The target is the GTP pyrophosphokinase YwaC from Eubacteriales, possibly just one domain of the full protein. The binder is a nanobody, and its site spans several strands rich in basic and aromatic side chains, plus a neighbouring, partly hydrophobic helical surface.

Target sequence: MKRKKVKSIKQLGNTGTQLEKEVAAMEEAMKQHNIEENCQKLIDGLMPQIKDMERTLYGTYHRNIIEYSTSRIKTPESIVEKLHRKNREVSLNKAIETLRDLAGIRIICSFQDDVYRVAGAIKKLPGYELVKEKNYITKPKSSGYRSIHLILRPTKTTSNIKCIEVQVRSAAMNYWAILEHQLCYKNEKKRAERIRKELKECAIDIAKIDKKMLKLRKEIEKI

Starting nanobody: EVQLVESGGGLVQPGGSLRLSCTTSTSLLRFPSLGWYRQAPGKQRELVASIDLFGGTKYADSMKGRFTISRDNARNTVFLEMNNLTTEDTAVYYCNAYEADRDWPGQNYWGQGTQVTVSS

Computed backbone of the complex, before any changes:
């Protein structure tokens, strides 16, 4: 294929230039208002409690309940993209007002029952209140995506950034999400549609296997 | 805490070869992209090579034909084989792991770096 550049198309033209200006403006506004620092404070307040939970659960169940946890702060690029997708004003004020996922934590658990166990424990953490819960295990997204999303708010804060999103997944759910990203992101629109259908079927099969492995673990524990 | 530990750097003569290794503290399958970057004194960090979950590779133009990235998922290790080295390849080489999915646009993890010096 010789459609470099632009492809790449050649080109986003003025739209691409406008997007670059919007991202630069968002980045500058975020620096001026210490958004990254404030998001990091939310992460730093919650992550130690998750690490304590991981250690306590390991001690109680004598196996890894949580495999790992990680965090991120939403980038200027991602904020601008999300505001456009939602048909919203592209500004920091609108982002703060309407986005609840500027700070995020992801927790990867071994089994599906561990996901519910960890999500339940997070909802009971002192110093936080649950703003919203989305259960994508019982109601998967149309793509086949499965997870639990919790929006938490510290009960005491002076920051404009009031919410943090916690995603809780099993290892199987997480691996599927990684593969779906890799396979769909680089493909042509038509080929990507077929791949998405097949990935959705795989998500269903993986969910069945996830439940089957859970059943086997419980049977072994009864022995 | 993701940890990336590079090894295999050192001093080598022009035309020589080196193999860099990067061992991760977690499964490589966690990362859609793994790679090597380098930074020479006074220059910005630049991509040398990257490899995805399916073995797809990308190389900077100046490395074409001389460098090979590979991965060993069982040992959580990424390699960079460097051949026909020149003094222009002198730099600190950094291992990179990129974690992302559709909901999260990406997080980069970096090793501490390993020095490669090509000198006659």
């Amino acid at each position: 294929m010789k459609r470099k550049k632009v492809k790449s198309i050649k080109q986003l033209g003025n739209t691409g230039t406008q997007l670059e200006k919007e991202v630069a403006a968002m980045e500058e506004a975020m620096k001026q208002h210490n958004i990254e620092e404030n998001c990091q404070k939310l992460i730093d307040g919650l992550m130690p409690q998750i690490k304590d939970m991981e250690r306590t659960l390991y001690g109680t169940y004598h196996r890894n309940i949580i495999e790992y946890s990680t965090s991120r702060i939403k980038t200027p690029e991602s904020i601008v993209e999300k505001l456009h997708r939602k048909n919203r004003e592209v500004s920091l004020n609108k982002a703060i007002e309407t986005l609840r996922d500027l700070a995020g934590i992801r927790i990867i658990c071994s089994f599906q029952d561990d996901v519910y166990r960890v999500a339940g424990a997070i909802k009971k953490l002192p110093g936080y209140e649950l703003v919203k819960e989305k259960n994508y295990i019982t109601k998967p997204k149309s793509s086949g995506y499965r997870s639990i999303h919790l929006i938490l708010r510290p009960t005491k804060t002076t920051s404009n950034i009031k919410c943090i999103e916690v995603q809780v997944r099993s290892a199987a759910m997480n691996y599927w999400a990684i593969l779906e990203h890799q396979l769909c992101y680089k493909n042509e629109k038509k080929r990507a549609e077929r791949i998405r259908k097949e990935l959705k079927e795989c998500a269903i099969d993986i969910a069945k296997i996830d439940k089957k492995m859970l059943k086997l673990r419980k049977e072994i524990e009864k022995i | 805490e993701v940890q990336l530990v590079e090894s295999g750097g050192g001093l080598v003569q022009p035309g020589g070869s080196l193999r860099l290794s990067c061992t991760t503290s977690t499964s490589l399958l966690r990362f859609p992209s793994l790679g090597w970057y380098r930074q020479a004194p006074g220059k910005q960090r630049e991509l040398v090579a990257s490899i995805d979950l399916f073995g797809g590779t990308k190389y900077a133009d100046s490395m074409k034909g001389r460098f090979t990235i590979s991965r060993d998922n069982a040992r959580n290790t990424v390699f960079l084989e460097m051949n026909n080295l020149t003094t222009e390849d002198t730099a600190v080489y950094y291992c990179n792991a990129y974690e992302a999915d559709r909901d999260w646009p990406g997080q980069n993890y970096w090793g501490q770096g390993t020095q490669v010096t090509v000198s006659s």

All structures and binding outcomes here are predicted, not measured. Numbering runs sequentially along each chain rather than following an antibody scheme.

At the start, the binder's CDR3 sets D101 and D103 against target arginines and lays W104 across the strands, while its P32 and F54 rest on the helical surface. Each round modifies the baseline, meaning the best design so far.

## Round 1: E99L

When E99L is applied, binding should weaken sharply. The binder's E99, in CDR3, only grazes target Y68 and T70, yet with leucine the nanobody cannot be placed reliably. Those light contacts don't explain such a large loss, though a negative charge may suit this basic region.

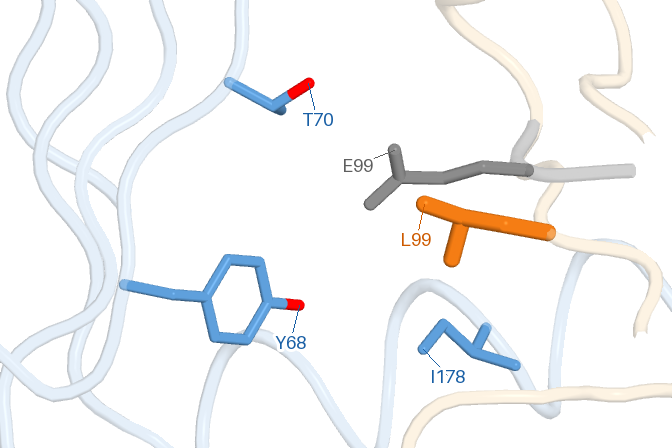
E99L near target Y68, T70 and I178, with the old side chain gray, the new one orange and target residues blue. Dashes in these pictures mark polar contacts in a single prediction; a bond that most other predictions lack is treated as absent in the text.

## Round 2: E99I

Variant E99I, modelled against the target, shows a loss in affinity, though smaller than with leucine. The glancing contacts with target Y68 and T70 again give way to an uncertain binding mode. Aliphatic side chains seem poor substitutes for this glutamate, which stays.

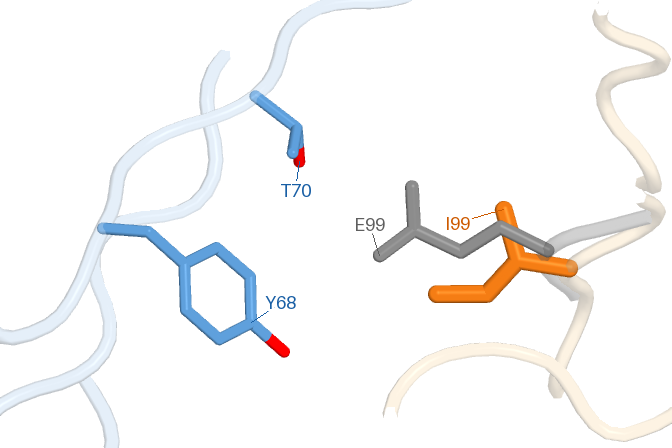
E99I beside target Y68 and T70.

## Round 3: L29R

According to the prediction, the L29R variant binds worse than the baseline. The binder's L29, in CDR1, brushes target Y175 and I178, while the arginine version has no dependable placement. A charge may be unwelcome beside that hydrophobic patch, and the change is dropped.

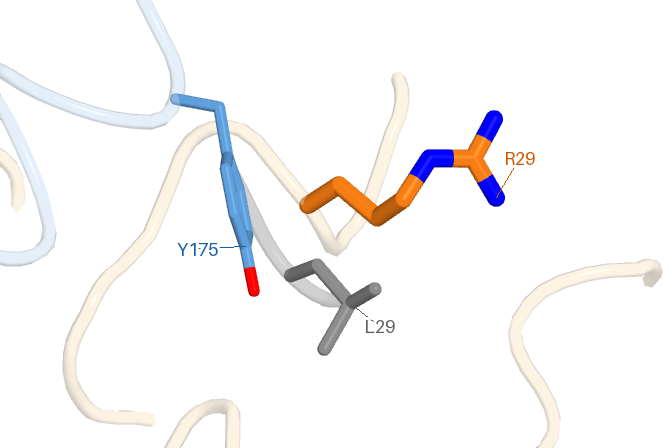
L29R beside target Y175.

## Round 4: L29I+E99Y

Once L29I+E99Y is made, the predicted interaction is undermined. Both original residues touch the target lightly, L29 on the helical surface and E99 on a strand. With no trustworthy complex to inspect, the loss can't be assigned to either change, and neither is kept.

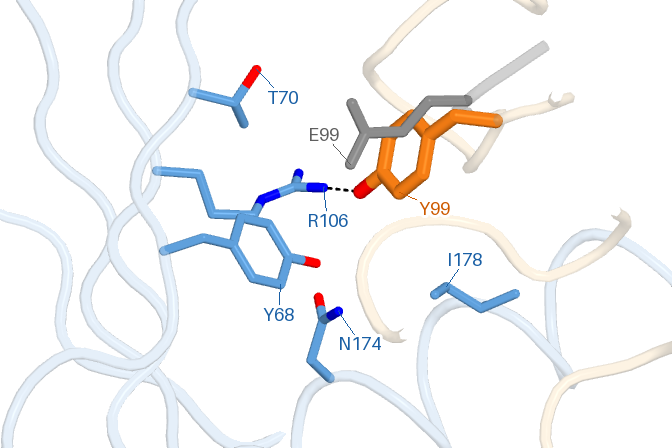
E99Y among target Y68, T70, R106, N174 and I178.

## Round 5: P32L

In this binder, P32L is expected to leave binding about the same. The CDR1 proline sits against target I178, whereas leucine leans on target Q182. That looks like an even trade, and the baseline keeps proline.

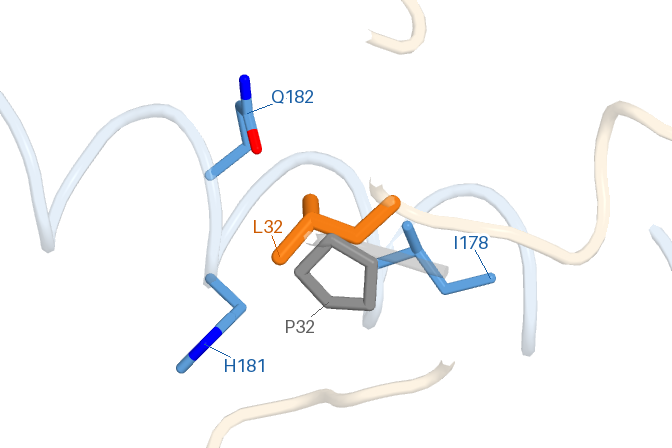
P32L with target I178, H181 and Q182.

## Round 6: D101R

D101R gives a far worse predicted binder. The binder's D101 forms salt bridges with target R106 and R169, and the variant finds no convincing fit. Reversing the charge presumably turns attraction into repulsion, so aspartate stays.

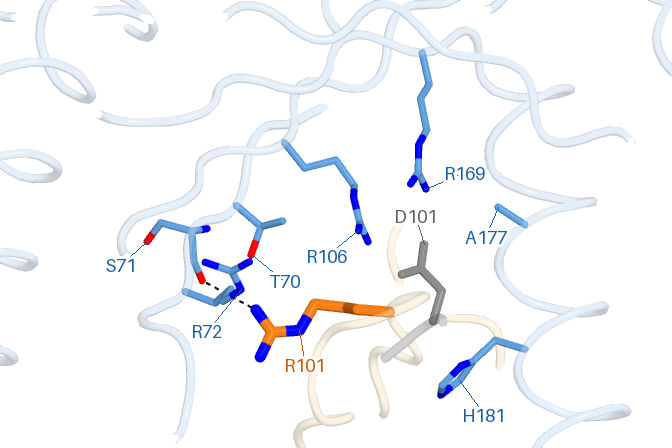
D101R with target residues including R72, R106 and R169.

## Round 7: D103Y

With D103Y applied, the hold on the target should strengthen greatly. The aspartate has a hydrogen bond to target Y145 and a salt bridge with R169. Tyrosine instead packs against target K141 and Y145, hydrogen bonds to S143 and makes a backbone hydrogen bond to Q167.

Elsewhere, binder E99 gains packing and a salt bridge with target R106, although binder R30 also comes near that positive charge. A ring with a polar tip apparently offers this part of the site more than the lost charge pair does. This becomes the baseline.

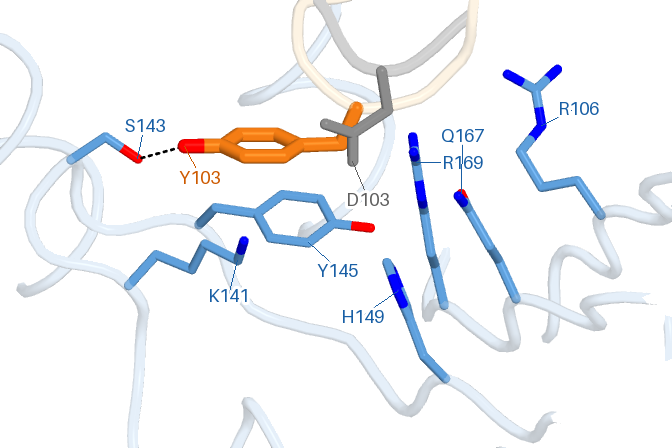
D103Y with target residues including K141, S143, Y145, Q167 and R169.

## Round 8: R30W+D101Y

Variant R30W+D101Y shows a large loss in computed affinity and is discarded. In the baseline, binder R30 lies against target Y68, while binder D101 bridges target R106 and R169 and packs against A177 and H181. The variant has no reliable placement. Losing the salt bridges would fit round 6, but the two changes aren't separated here.

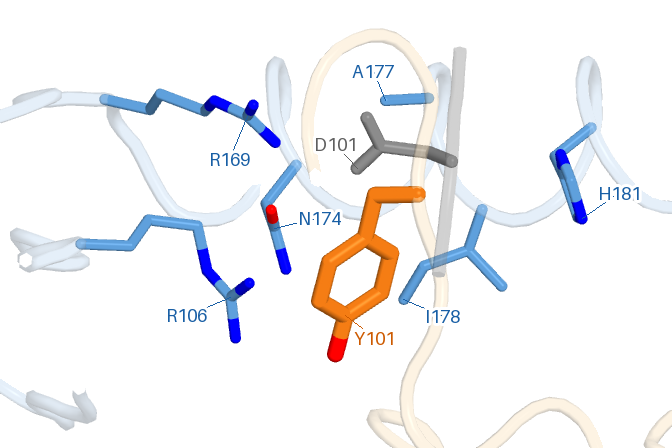
D101Y with target residues including R106, R169, A177 and H181.

## Round 9: R30G+D101E

The prediction has R30G+D101E binding far worse than the baseline, which stands. No credible complex emerges. Glycine removes the side chain resting on target Y68, and glutamate keeps its charge but may be too long to meet the target arginines well. Either could be responsible.

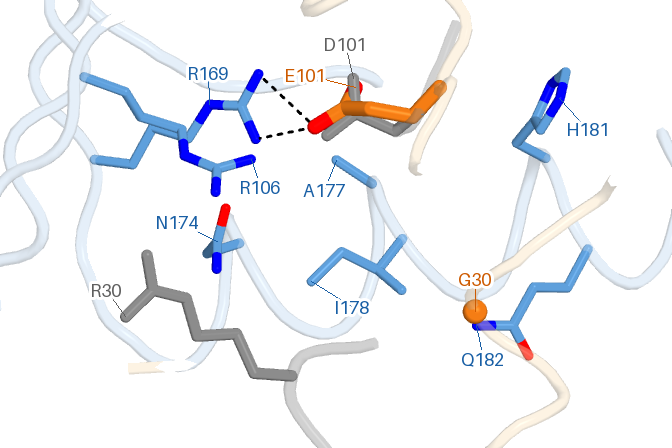
R30G+D101E with target residues including R106, R169, I178 and H181.

## Round 10: A100G

Once A100G is made, the modelled interaction is essentially preserved. Alanine and glycine at this CDR3 position both just skim target H181, so the methyl group seems to contribute little. The baseline is unchanged.

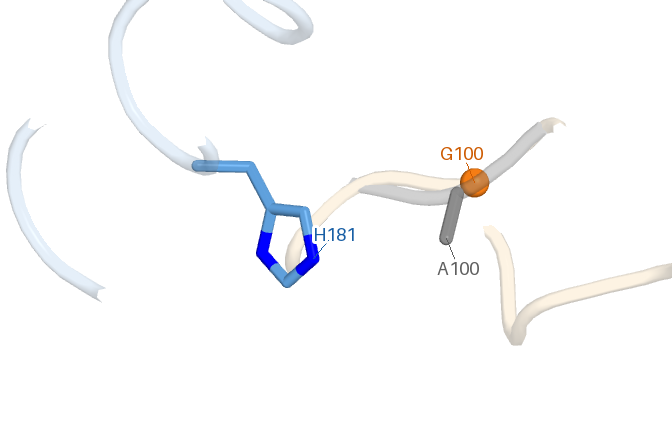
A100G beside target H181.

## Round 11: R30W+P105Q

In this binder, R30W+P105Q is predicted to boost binding. Tryptophan keeps the contact with target Y68, adds A171, Y175 and I178, and removes a positive charge near target R106. In CDR3, glutamine retains proline's packing against target R72 and K74 and extends it to T75. It also hydrogen bonds to the target backbone at I73 and T75, and to the T75 and S78 side chains.

Binder V2 and E99 gain contacts with target Y68, while binder D52 loses target Q182 and E99 stops packing against target R106. Both changes look useful, though neither is isolated, and both carry forward. Since W30 is tolerated here, D101Y looks the likelier problem in round 8.

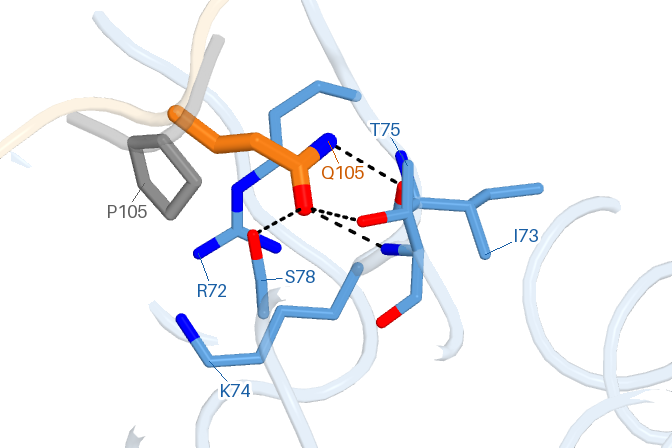
P105Q with target R72, I73, K74, T75 and S78.

## Round 12: Y98H+A100G

Y98H+A100G gives a better predicted binder and the new baseline. Neither residue at CDR3 position 98 touches the target consistently, and position 100 still only skims target H181. Binder W30 trades target I178 for I108. These contacts don't explain the gain. A100G alone is neutral on an earlier baseline, so the pair may act through loop shape.

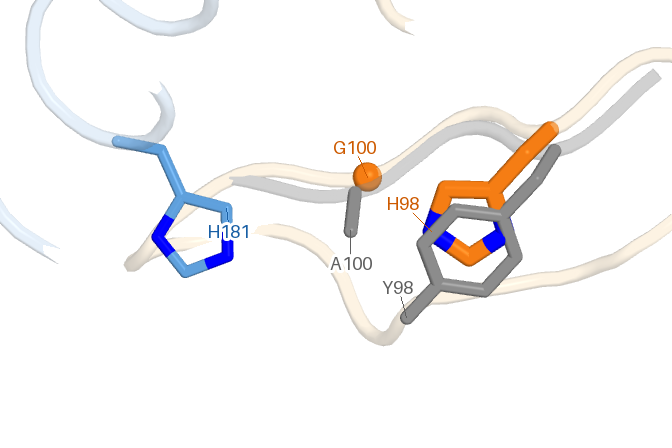
Y98H+A100G with target H181.

## Round 13: L29I+P32K

When L29I+P32K is applied, binding should stay about level. Isoleucine brushes target I178 but no longer Y175. Lysine replaces proline's packing against target I178 and Q182 with a hydrogen bond to H181 and a backbone hydrogen bond to Q182. Together with packing shifts elsewhere, this seems another even exchange, and it isn't adopted.

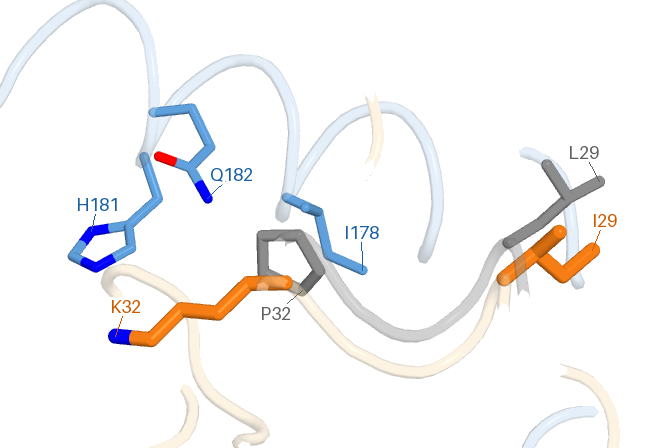
L29I+P32K with target I178, H181 and Q182.

## Round 14: W30R+Q107K

Variant W30R+Q107K comes out with a loss in predicted affinity. Arginine keeps target Y68 but gives up I108 and A171, and again sits near target R106. Binder V2 and T26 also lose their contacts with Y68. In CDR3, lysine retains glutamine's hydrogen bond to the target S71 backbone but no longer packs against R72.

Both changes add positive charge near target arginines and shed packing, so either may contribute. The baseline stands.

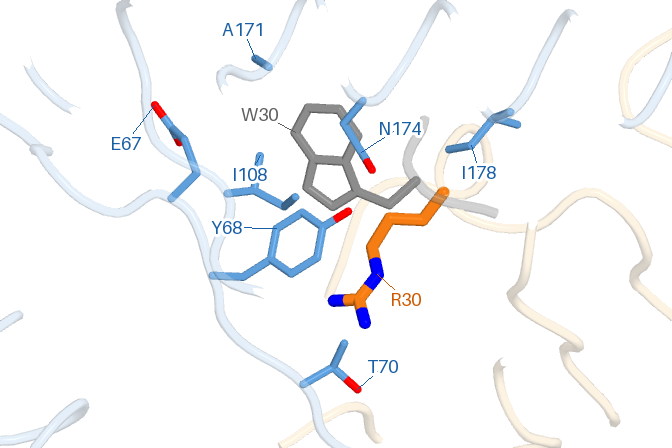
W30R with target residues including Y68, I108 and A171.

## Round 15: F54L

According to the prediction, F54L binds much like the baseline. The CDR2 phenylalanine covers target L179, Q182 and L183, while leucine reaches only L179. Binder E99 gains a hydrogen bond to target T70. A smaller hydrophobic residue seems sufficient, but phenylalanine stays.

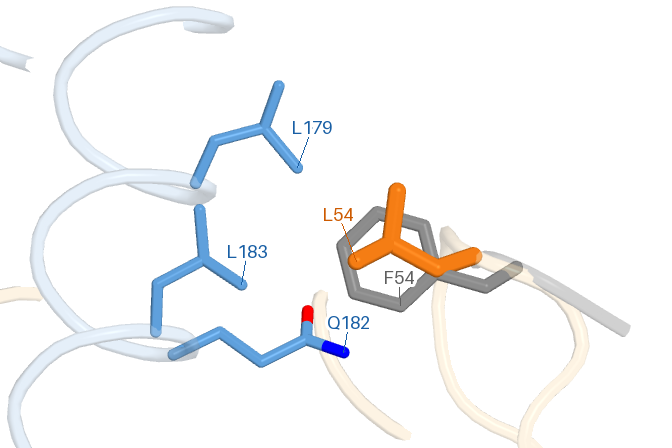
F54L with target L179, Q182 and L183.

## Round 16: W30Y+R102Y

Once W30Y+R102Y is made, the computed interaction is badly undermined. Binder Y30 keeps target Y68 and hydrogen bonds to E67, but loses I108 and A171. Binder Y102 swaps arginine's salt bridge with target E180 for packing against target R3, E180, H181 and C184.

Some polar contacts appear elsewhere, but binder Q105 loses its hold on target R72 and I73. The lost salt bridge, the smaller ring at position 30 or both could be responsible. Neither change is kept.

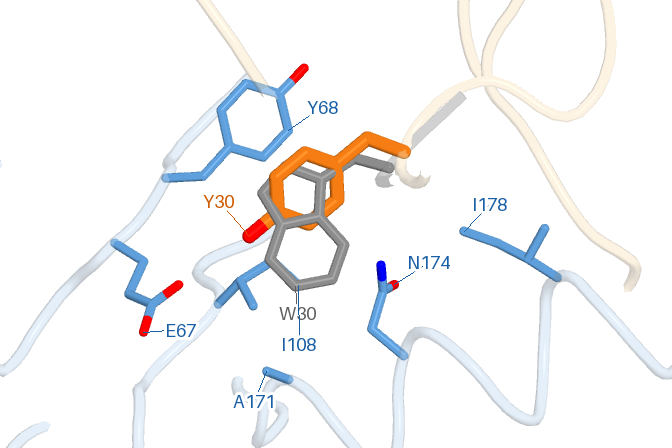
W30Y with target residues including E67, Y68, I108 and A171.

## The resulting design

The best design comes from round 12. It carries R30W+Y98H+A100G+D103Y+P105Q and is predicted to bind far better than the start, with a confidently modelled interface.

Final sequence: EVQLVESGGGLVQPGGSLRLSCTTSTSLLWFPSLGWYRQAPGKQRELVASIDLFGGTKYADSMKGRFTISRDNARNTVFLEMNNLTTEDTAVYYCNAHEGDRYWQGQNYWGQGTQVTVSS

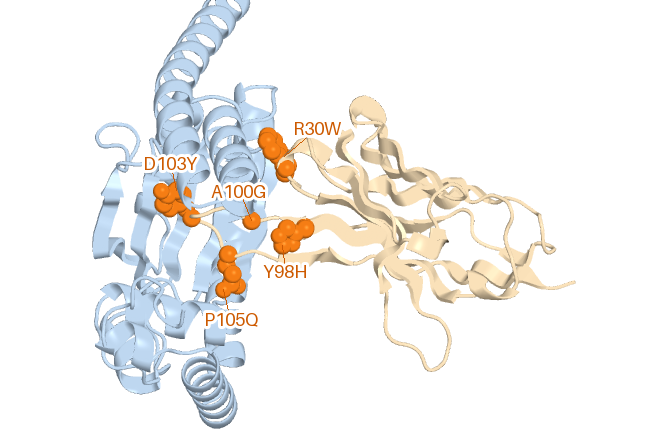
The final complex, with the target pale blue, the binder pale orange and side chains that differ from the start as orange spheres.

The predictions favor an interface carried mainly by CDR3, with binder D101 facing target R106 and R169, and binder E99 meeting target R106 and Y68. The clearest single gain is tyrosine at binder position 103, against target K141, S143 and Y145. Binder W104 lies across the strands, though it is never varied.

On the evidence of paired changes, the predictions also favor tryptophan at binder position 30 for the patch around target Y68, glutamine at 105 for hydrogen bonds around target T75, and arginine at 102 opposite target E180. Binder H98 and G100 help together for unclear reasons, while positions 32 and 54 tolerate the substitutions tried.

The things to avoid, as modelled, are hydrophobic replacements for binder E99, arginine at position 29, loss of the aspartate at 101, and added positive charge facing the target's arginines.